Interviewer: What surface does the binder cover, and what are we starting from? The target, dephospho-CoA kinase from Pseudomonadota, is: MIVGLTGGIGSGKSAAAAQFAALGTPVIDVDVISHQLTAAGQPAVLAIARELGNDMLNADGSLNRAAVRSKVFEDAVARQQLEGILHPAIYEEAQRQLQEVGNTAPYCIIVVPLLFESERYQPLIDRSLLIDCEESVQIARTMQRSQMSEMEVKNIMAAQLSRETRRQLANDIISNNGSLDELQKNVIAFHQKYINPCIVSN

The starting 71-residue minibinder is: MSEIKKKLEEALEKAKNKEEGYWALYFYKYEKQKAIEASPPKSEKYKKNIKELKEMRSIALKVILILPPEQ

In silico complex, binder last:
């Protein structure tokens, strides 16, 4: 069973993903994959240099991120070329990692940014899992991690899919309103629900 | 190019990781949405703002692809 994990700004989805990994659950993160695929010598980086120009590379063969940003800012064709290279590569690597997990665990987590805002990863998942918290908690946590004002955080939240809509779309919800220990208890409860019958509780 | 789009690009240039890229996208998406709501429906200004919102989203998501993950 493949579980797509997501959450809004300040919900603590990364902390939840780390808790699943600590239980031995396989965790695949598409943001980690995209970073790995842009390392020196990777096929996607070579394709970017071929299509967008060799000035997209640093001297060591790694992606020149400043050059790529400048190209993306000014050239709509370059944006389409970059997307056409990276998204298939990320999707294929996610599939490869999911196949590698195979039958080694009763379920695995795939962490997907914008899970509900895009159809891209829906074919890969069996269930969605929302890491959720109250809006006041989202605001407080985001302000602590950033230099943004409360109003700036509220503006960001207003531009995201609403908390209510995410809760309606999700198959499963884990609340993260409190301490890391409370989150751990909720993650363990979810884990116990989905592990195979070799772990039986009364 | 609008001032909102320029500010988004400046924020994306300063973003250290994917999380900061998403913060920039959603903050300036909000600002552009307010400009759209203030535009007369079906006006040329409305159509320009809608087109620019789509472009801003495309730019931000492509920059985010190449940023490192949150630390």
């Amino acid at each position: 069973m493949i579980v797509g994990l997501t959450g809004g700004i300040g919900s603590g989805k990364s902390a939840a993903a780390a808790q699943f990994a600590a239980l031995g659950t396989p965790v695949i993160d598409v943001d980690v994959i995209s970073h790995q695929l842009t390392a020196a010598g990777q096929p996607a980086v070579l394709a970017i240099a071929r299509e967008l120009g060799n000035d997209m590379l640093n001297a060591d063969g790694s992606l020149n991120r400043a050059a790529v940003r400048s190209k993306v800012f000014e050239d709509a064709v370059a944006r389409q070329q970059l997307e056409g290279i990276l998204h298939p590569a990320i999707y294929e690597e996610a599939q490869r990692q999911l196949q590698e997990v195979g039958n080694t665990a009763p379920y695995c987590i795939i962490v997907v940014p914008l899970l509900f805002e895009s159809e891209r990863y829906q074919p890969l998942i069996d269930r969605s899992l929302l890491i959720d918290c109250e809006e006041s908690v989202q605001i407080a946590r985001t302000m602590q991690r950033s230099q943004m004002s409360e109003m700036e955080v509220k503006n960001i939240m207003a531009a995201q899919l609403s908390r209510e809509t995410r809760r309606q779309l999700a198959n499963d919800i884990i609340s993260n309103n409190g301490s890391l220990d409370e989150l751990q208890k909720n993650v363990i409860a979810f884990h116990q629900k989905y592990i195979n019958p070799c772990i039986v509780s009364n | 190019m609008s001032e909102i789009k320029k500010k988004l690009e400046e924020a994306l240039e300063k973003a250290k990781n994917k999380e900061e890229g998403y913060w920039a996208l959603y903050f300036y998406k909000y600002e552009k949405q307010k400009a759209i709501e203030a535009s007369p429906p079906k006006s040329e200004k409305y159509k320009k703002n809608i087109k620019e919102l789509k472009e801003m989203r495309s730019i931000a998501l492509k920059v985010i692809l190449i940023l490192p993950p949150e630390q």

Designer: It covers a mostly helical surface. Binder helix 3 lies along target Arg65, Val72, Phe73 and Arg79, helix 1 also meets Phe73, and helix 2 reaches target Leu114, Ile156 and Ala159. Every structure and outcome here is a model's prediction, plausible but untested by experiment.

Interviewer: What do L12P, Y22A and I66P do?

Designer: Predicted binding is far weaker, with no reliable placement of the binder. Originally, binder Leu12 touches target Phe73, Tyr22 meets target Pro113 and Leu114, and Ile66 rests against target Leu63, Arg65 and Val68. Prolines may disrupt both helices, while alanine removes an aromatic ring.

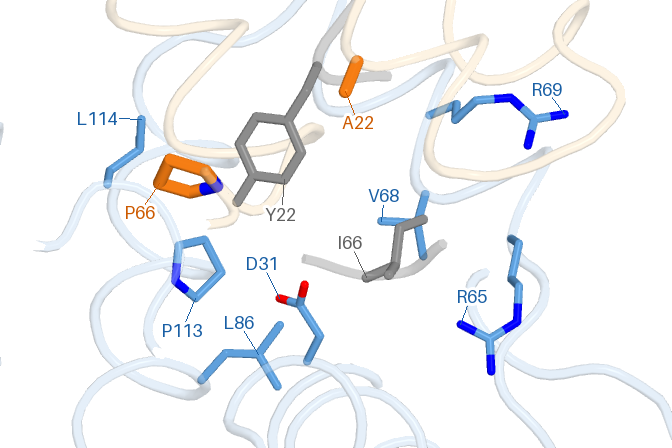
I66P and Y22A are overlaid on the earlier pose near target Arg65, Val68, Pro113 and Leu114, with old side chains gray, new ones orange and target residues blue. Each close-up shows one of several predicted models, with close polar atoms joined by dashes; only those that persist from model to model count as bonds in the text.

Interviewer: And Y26F with P69N?

Designer: The pair is predicted to be strongly deleterious. Binder Tyr26 normally sits among target Leu114, Ile156, Ala159 and Gln160, and loop residue Pro69 against target His35. The variant has no dependable pose, so I cannot separate the lost hydroxyl from the altered loop.

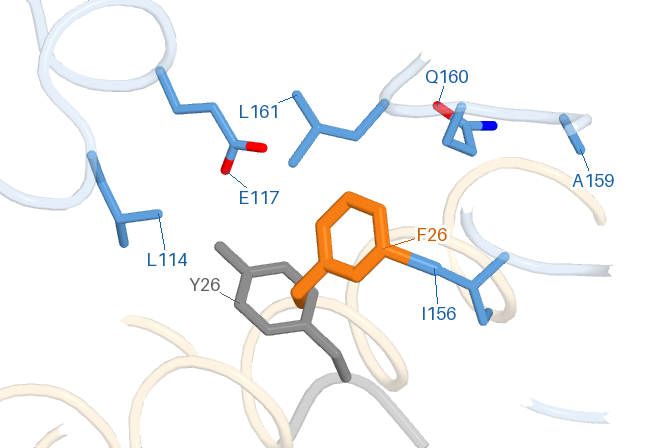
Y26F is shown with target Leu114, Ile156, Ala159 and Gln160.

Interviewer: What about E55Y and P69Y?

Designer: They are expected to reduce affinity greatly, again leaving the pose uncertain. Tyrosine cannot reproduce binder Glu55's salt bridge to target Arg79, and it is much bulkier than the proline beside target His35.

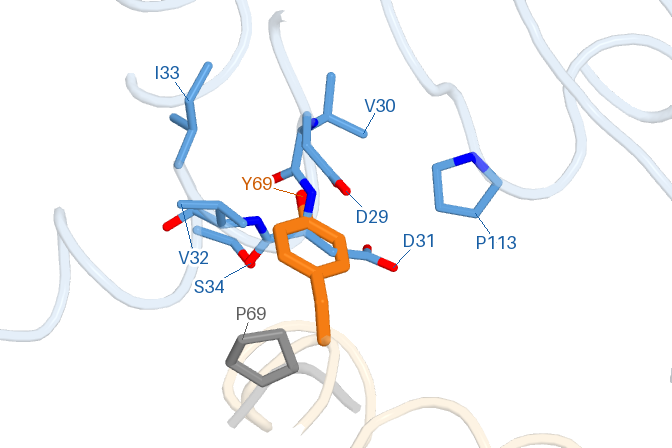
P69Y is overlaid on the earlier pose near target Asp31 and Ser34.

Interviewer: How do L12Y and W23F fare?

Designer: They are predicted to be neutral, so the start remains the current lead. Binder Tyr12 still meets target Phe73, while Phe23 keeps target Ile9 and Met148 and trades Ser146 for Thr142. Both rings seem to preserve comparable packing.

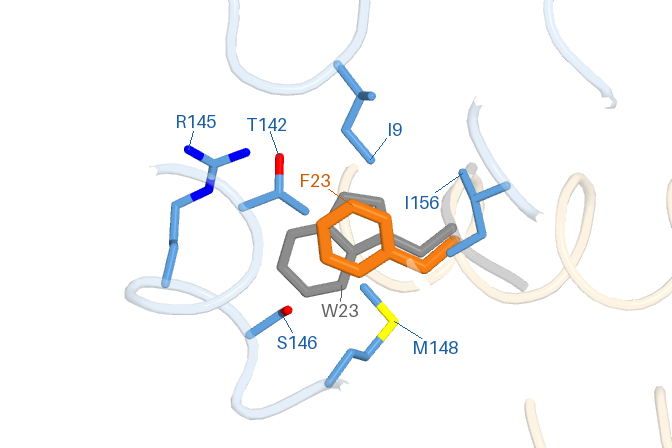
W23F appears among target Ile9, Thr142, Ser146 and Met148.

Interviewer: What happens with F27Q, Y30L and K62I?

Designer: Predicted binding is stronger, and this variant becomes the current lead. Binder Ile62 gives up lysine's salt bridge to target Glu83 but adds target Leu82, suggesting that a nonpolar side chain suits this spot. On helix 2, Gln27 only grazes the surface phenylalanine covered, and Leu30 keeps target Asn155 but loses Ala158. No single swap can take the credit.

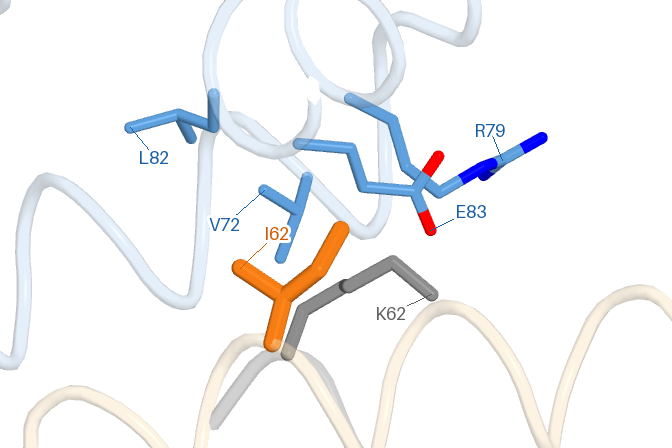
K62I is shown with target Val72, Arg79, Leu82 and Glu83.

Interviewer: From there, L65P and Q71Y?

Designer: A large loss of affinity is expected, and no trustworthy pose emerges. Binder Leu65 lies against target Leu86, His87 and Ile90, whereas Gln71 has no stable contact. Proline distorting helix 3 is a plausible cause.

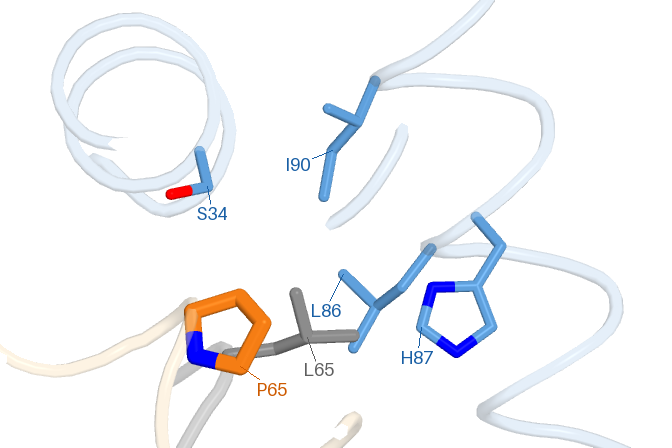
L65P appears beside target Leu86, His87 and Ile90.

Interviewer: What of E13D with W23I?

Designer: This pair is predicted to be beneficial, and both swaps carry forward. Binder Asp13 adds a salt bridge to target Arg69. Ile23 keeps tryptophan's contacts with target Met148 and Ile156 while dropping Ser146, so a compact hydrophobic group apparently suffices.

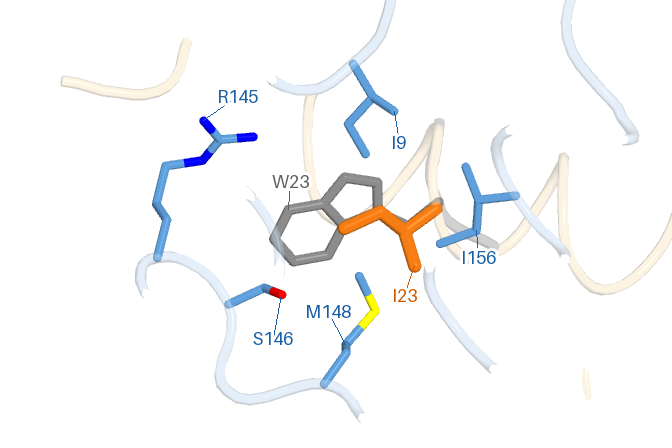
W23I is shown near target Ser146, Met148 and Ile156.

Interviewer: And D13E, I59V and L67Y?

Designer: Predicted binding is weaker. Binder Glu13 loses the salt bridge to target Arg69, although Tyr67 in the binder's loop gains a hydrogen bond to that arginine. Val59 still touches target Val72, Phe73 and Arg79, but with one carbon fewer it may fill the space less well.

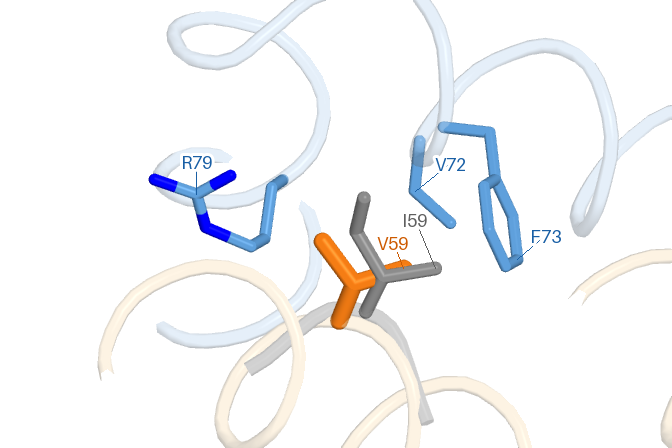
I59V faces target Val72, Phe73 and Arg79.

Interviewer: How about E55D and V63A?

Designer: They are expected to reduce affinity. Binder Asp55 retains the salt bridge to target Arg79 but no longer nestles against it, and Ala63 loses valine's contact with target Arg69. Both side chains may simply be too short.

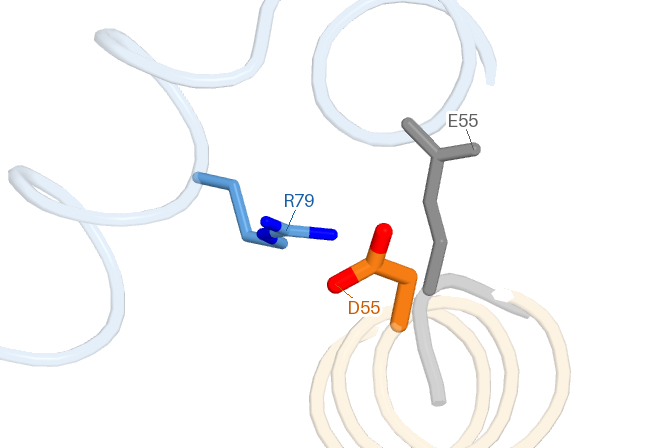
E55D is shown opposite target Arg79.

Interviewer: What do Q27G and I59Y give?

Designer: Much weaker predicted binding. Binder Tyr59 keeps target Val72 and Phe73 but meets Arg69 in place of Arg79, perhaps because its ring fits poorly where isoleucine sits. Binder position 27 makes little contact either way, though glycine could destabilize helix 2.

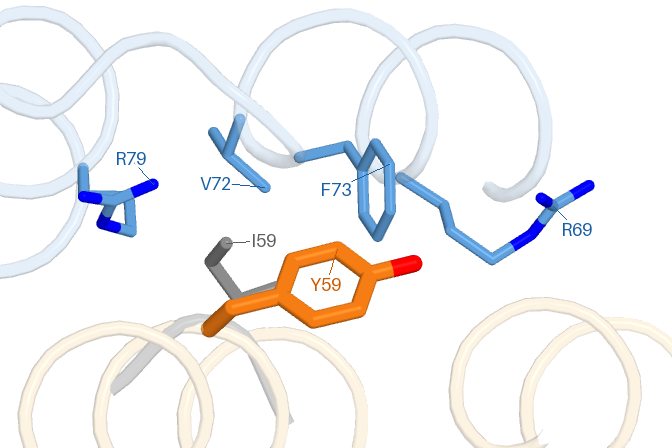
I59Y appears with target Arg69, Val72, Phe73 and Arg79.

Interviewer: And D13E together with L30Y?

Designer: These are expected to enhance affinity, and the variant becomes the current lead. Where leucine only touches target Asn155, binder Tyr30 also hydrogen-bonds to it and reaches target Ala158. That plausibly outweighs losing binder Asp13's salt bridge to target Arg69, though neither swap is isolated.

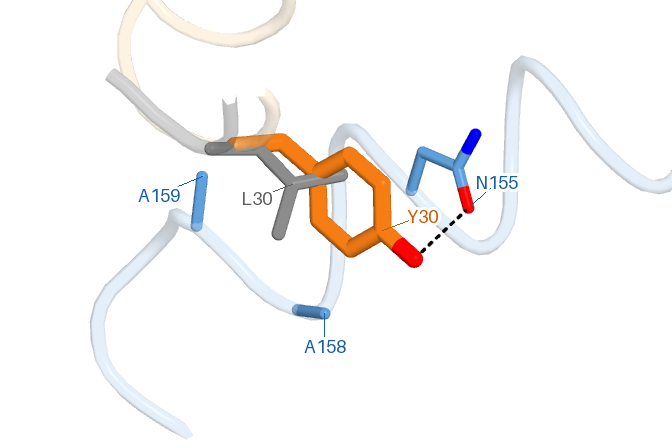
L30Y is shown beside target Asn155, Ala158 and Ala159.

Interviewer: What about I62Q and V63D?

Designer: They are predicted to be severely deleterious, and the binder shifts. Its residue 62 leaves target Val72, Arg79, Leu82 and Glu83 for Leu114, while its residue 63 leaves target Arg69 for Ser34 and a salt bridge with Arg65. Polar groups seem ill suited to this face of helix 3.

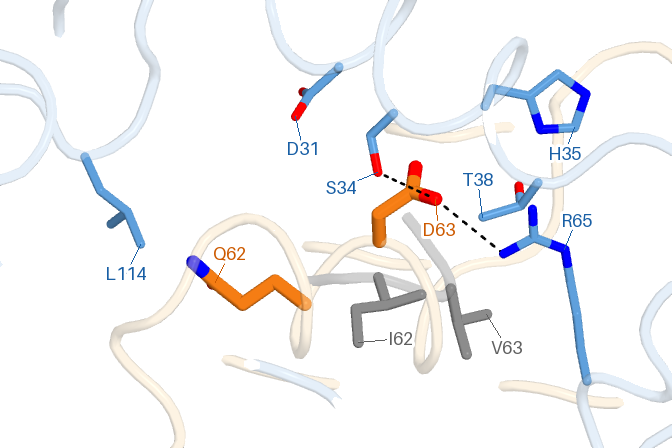
I62Q and V63D are shown near target Ser34, Arg65 and Leu114, with the old binder overlaid on the new pose.

Interviewer: How do Y26L and P68W compare?

Designer: Predicted binding is far weaker. Binder Leu26 touches target Ile156, Ala159 and Gln160 just as tyrosine does, and binder residue 68 stays peripheral, so the local contacts do not explain it. Elsewhere, binder Tyr22 loses target Leu114 and binder Leu65 loses target His87.

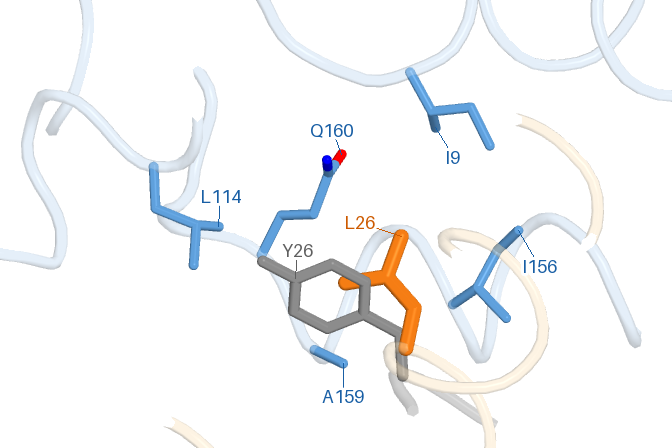
Y26L appears among target Ile156, Ala159 and Gln160.

Interviewer: What follows from E9K, E13D and I62L?

Designer: Expected affinity is about unchanged, so the current lead stays. Binder Lys9 keeps glutamate's contact with target Phe73, and Asp13 regains the salt bridge to target Arg69. Leu62 loses target Val72 but retains the other neighbours, suggesting some latitude among aliphatic side chains.

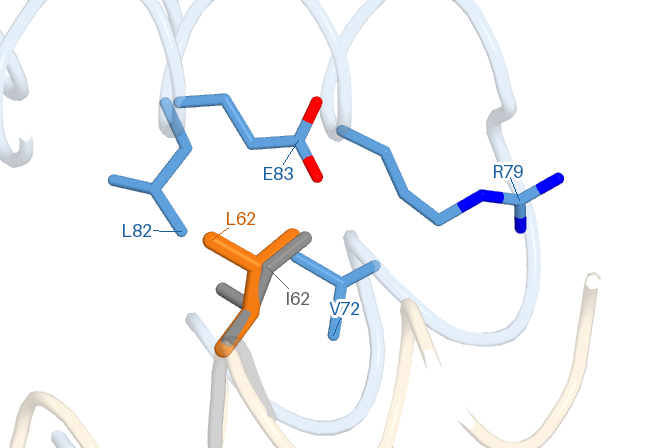
I62L is drawn with target Val72, Arg79, Leu82 and Glu83.

Interviewer: And E13R with L65Y?

Designer: The combination is predicted to be deleterious. Binder Tyr65 keeps target Leu86 and His87, hydrogen-bonds to the latter and adds Ser34 and Ile90, so more contacts are no guarantee. Binder Arg13 brings a positive charge near target Arg69, which may be the cost.

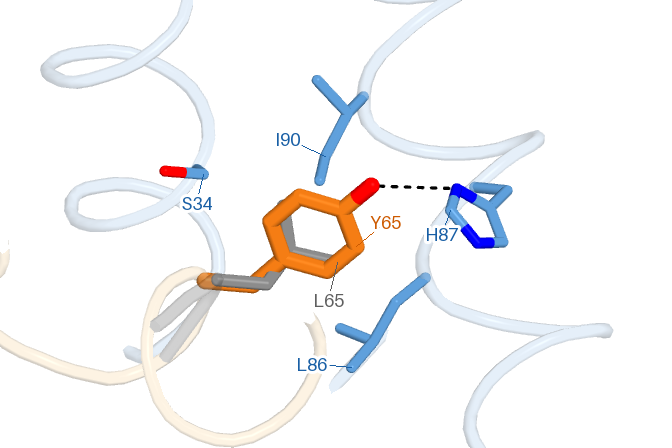
L65Y is shown among target Ser34, Leu86, His87 and Ile90.

Interviewer: What about Y30E and L65H?

Designer: They are expected to reduce affinity. Binder Glu30 loses the hydrogen bond to target Asn155 and the contact with Ala158. His65 exchanges target Leu86 and His87 for Ser34 and Ile90. Both swaps probably sacrifice useful nonpolar packing.

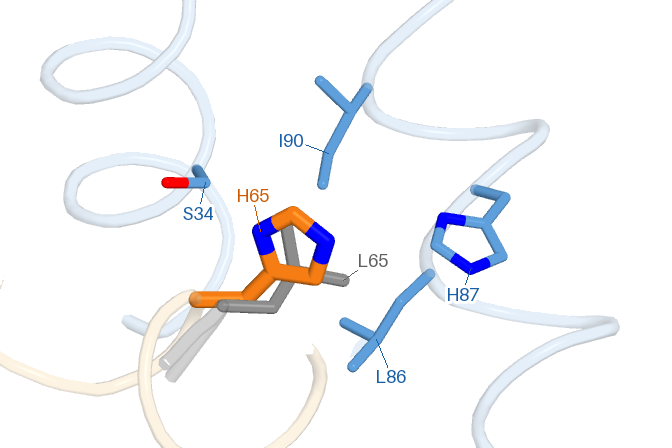
L65H appears near target Ser34, Leu86, His87 and Ile90.

Interviewer: And E9K with K29L?

Designer: The prediction is neutral, and neither swap is kept. Binder Lys9 still meets target Phe73. Leu29 loses lysine's packing and hydrogen bond at the backbone of target Ala159, which may be dispensable or offset by new contacts elsewhere, such as binder Lys5 against target Phe73.

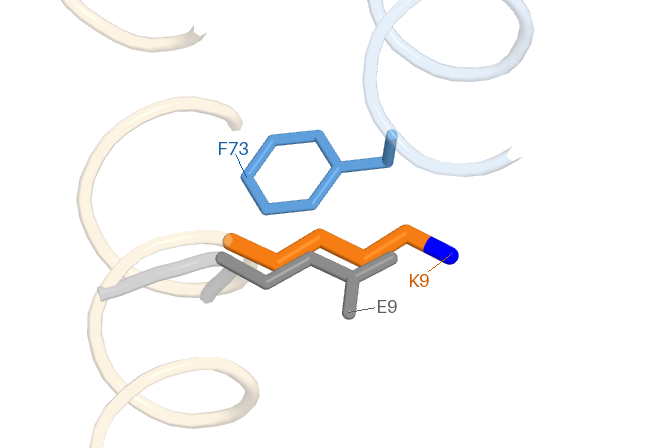
E9K is shown beside target Phe73.

Interviewer: Which design comes out best overall?

Designer: The current lead, whose predicted binding is far stronger than the start's. It carries W23I, F27Q and K62I, with binder Glu13 and Tyr30 restored: MSEIKKKLEEALEKAKNKEEGYIALYQYKYEKQKAIEASPPKSEKYKKNIKELKEMRSIALIVILILPPEQ

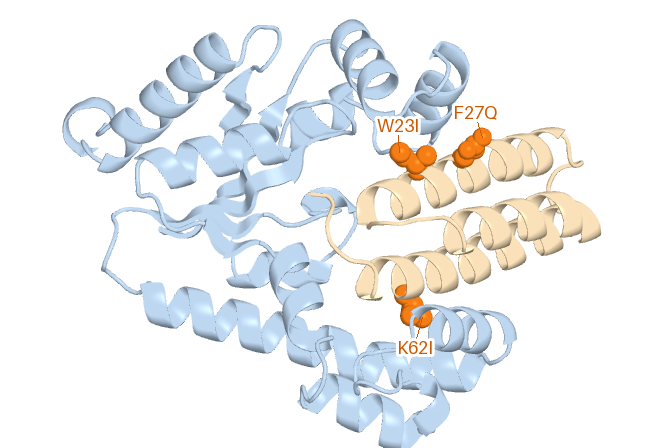
The whole final complex shows the target in pale blue and the binder in pale orange, with side chains that differ from the start as orange spheres.

Interviewer: So what does this target want from a binder?

Designer: The predictions favor an aliphatic face on helix 3: Ile59 against target Val72 and Phe73, Ile62 reaching target Leu82, Val63 against target Arg69, Leu65 on target Leu86 and His87, and Ile66 by target Val68. Binder Glu55 borders that face, pairing with target Arg79.

On helix 2 they favor a compact hydrophobic residue at 23, against target Met148 and Ile156, and tyrosines at 22, 26 and 30, meeting target Leu114, Gln160 and Asn155 respectively. Binder positions 9 and 29 look more tolerant, and either acidic residue can serve at 13.

They disfavor proline or glycine within the helices, polar groups at 62 and 63, and shrinking or greatly enlarging the contact residues of helix 3. Because the swaps come in combinations, each of these single-position preferences remains an inference.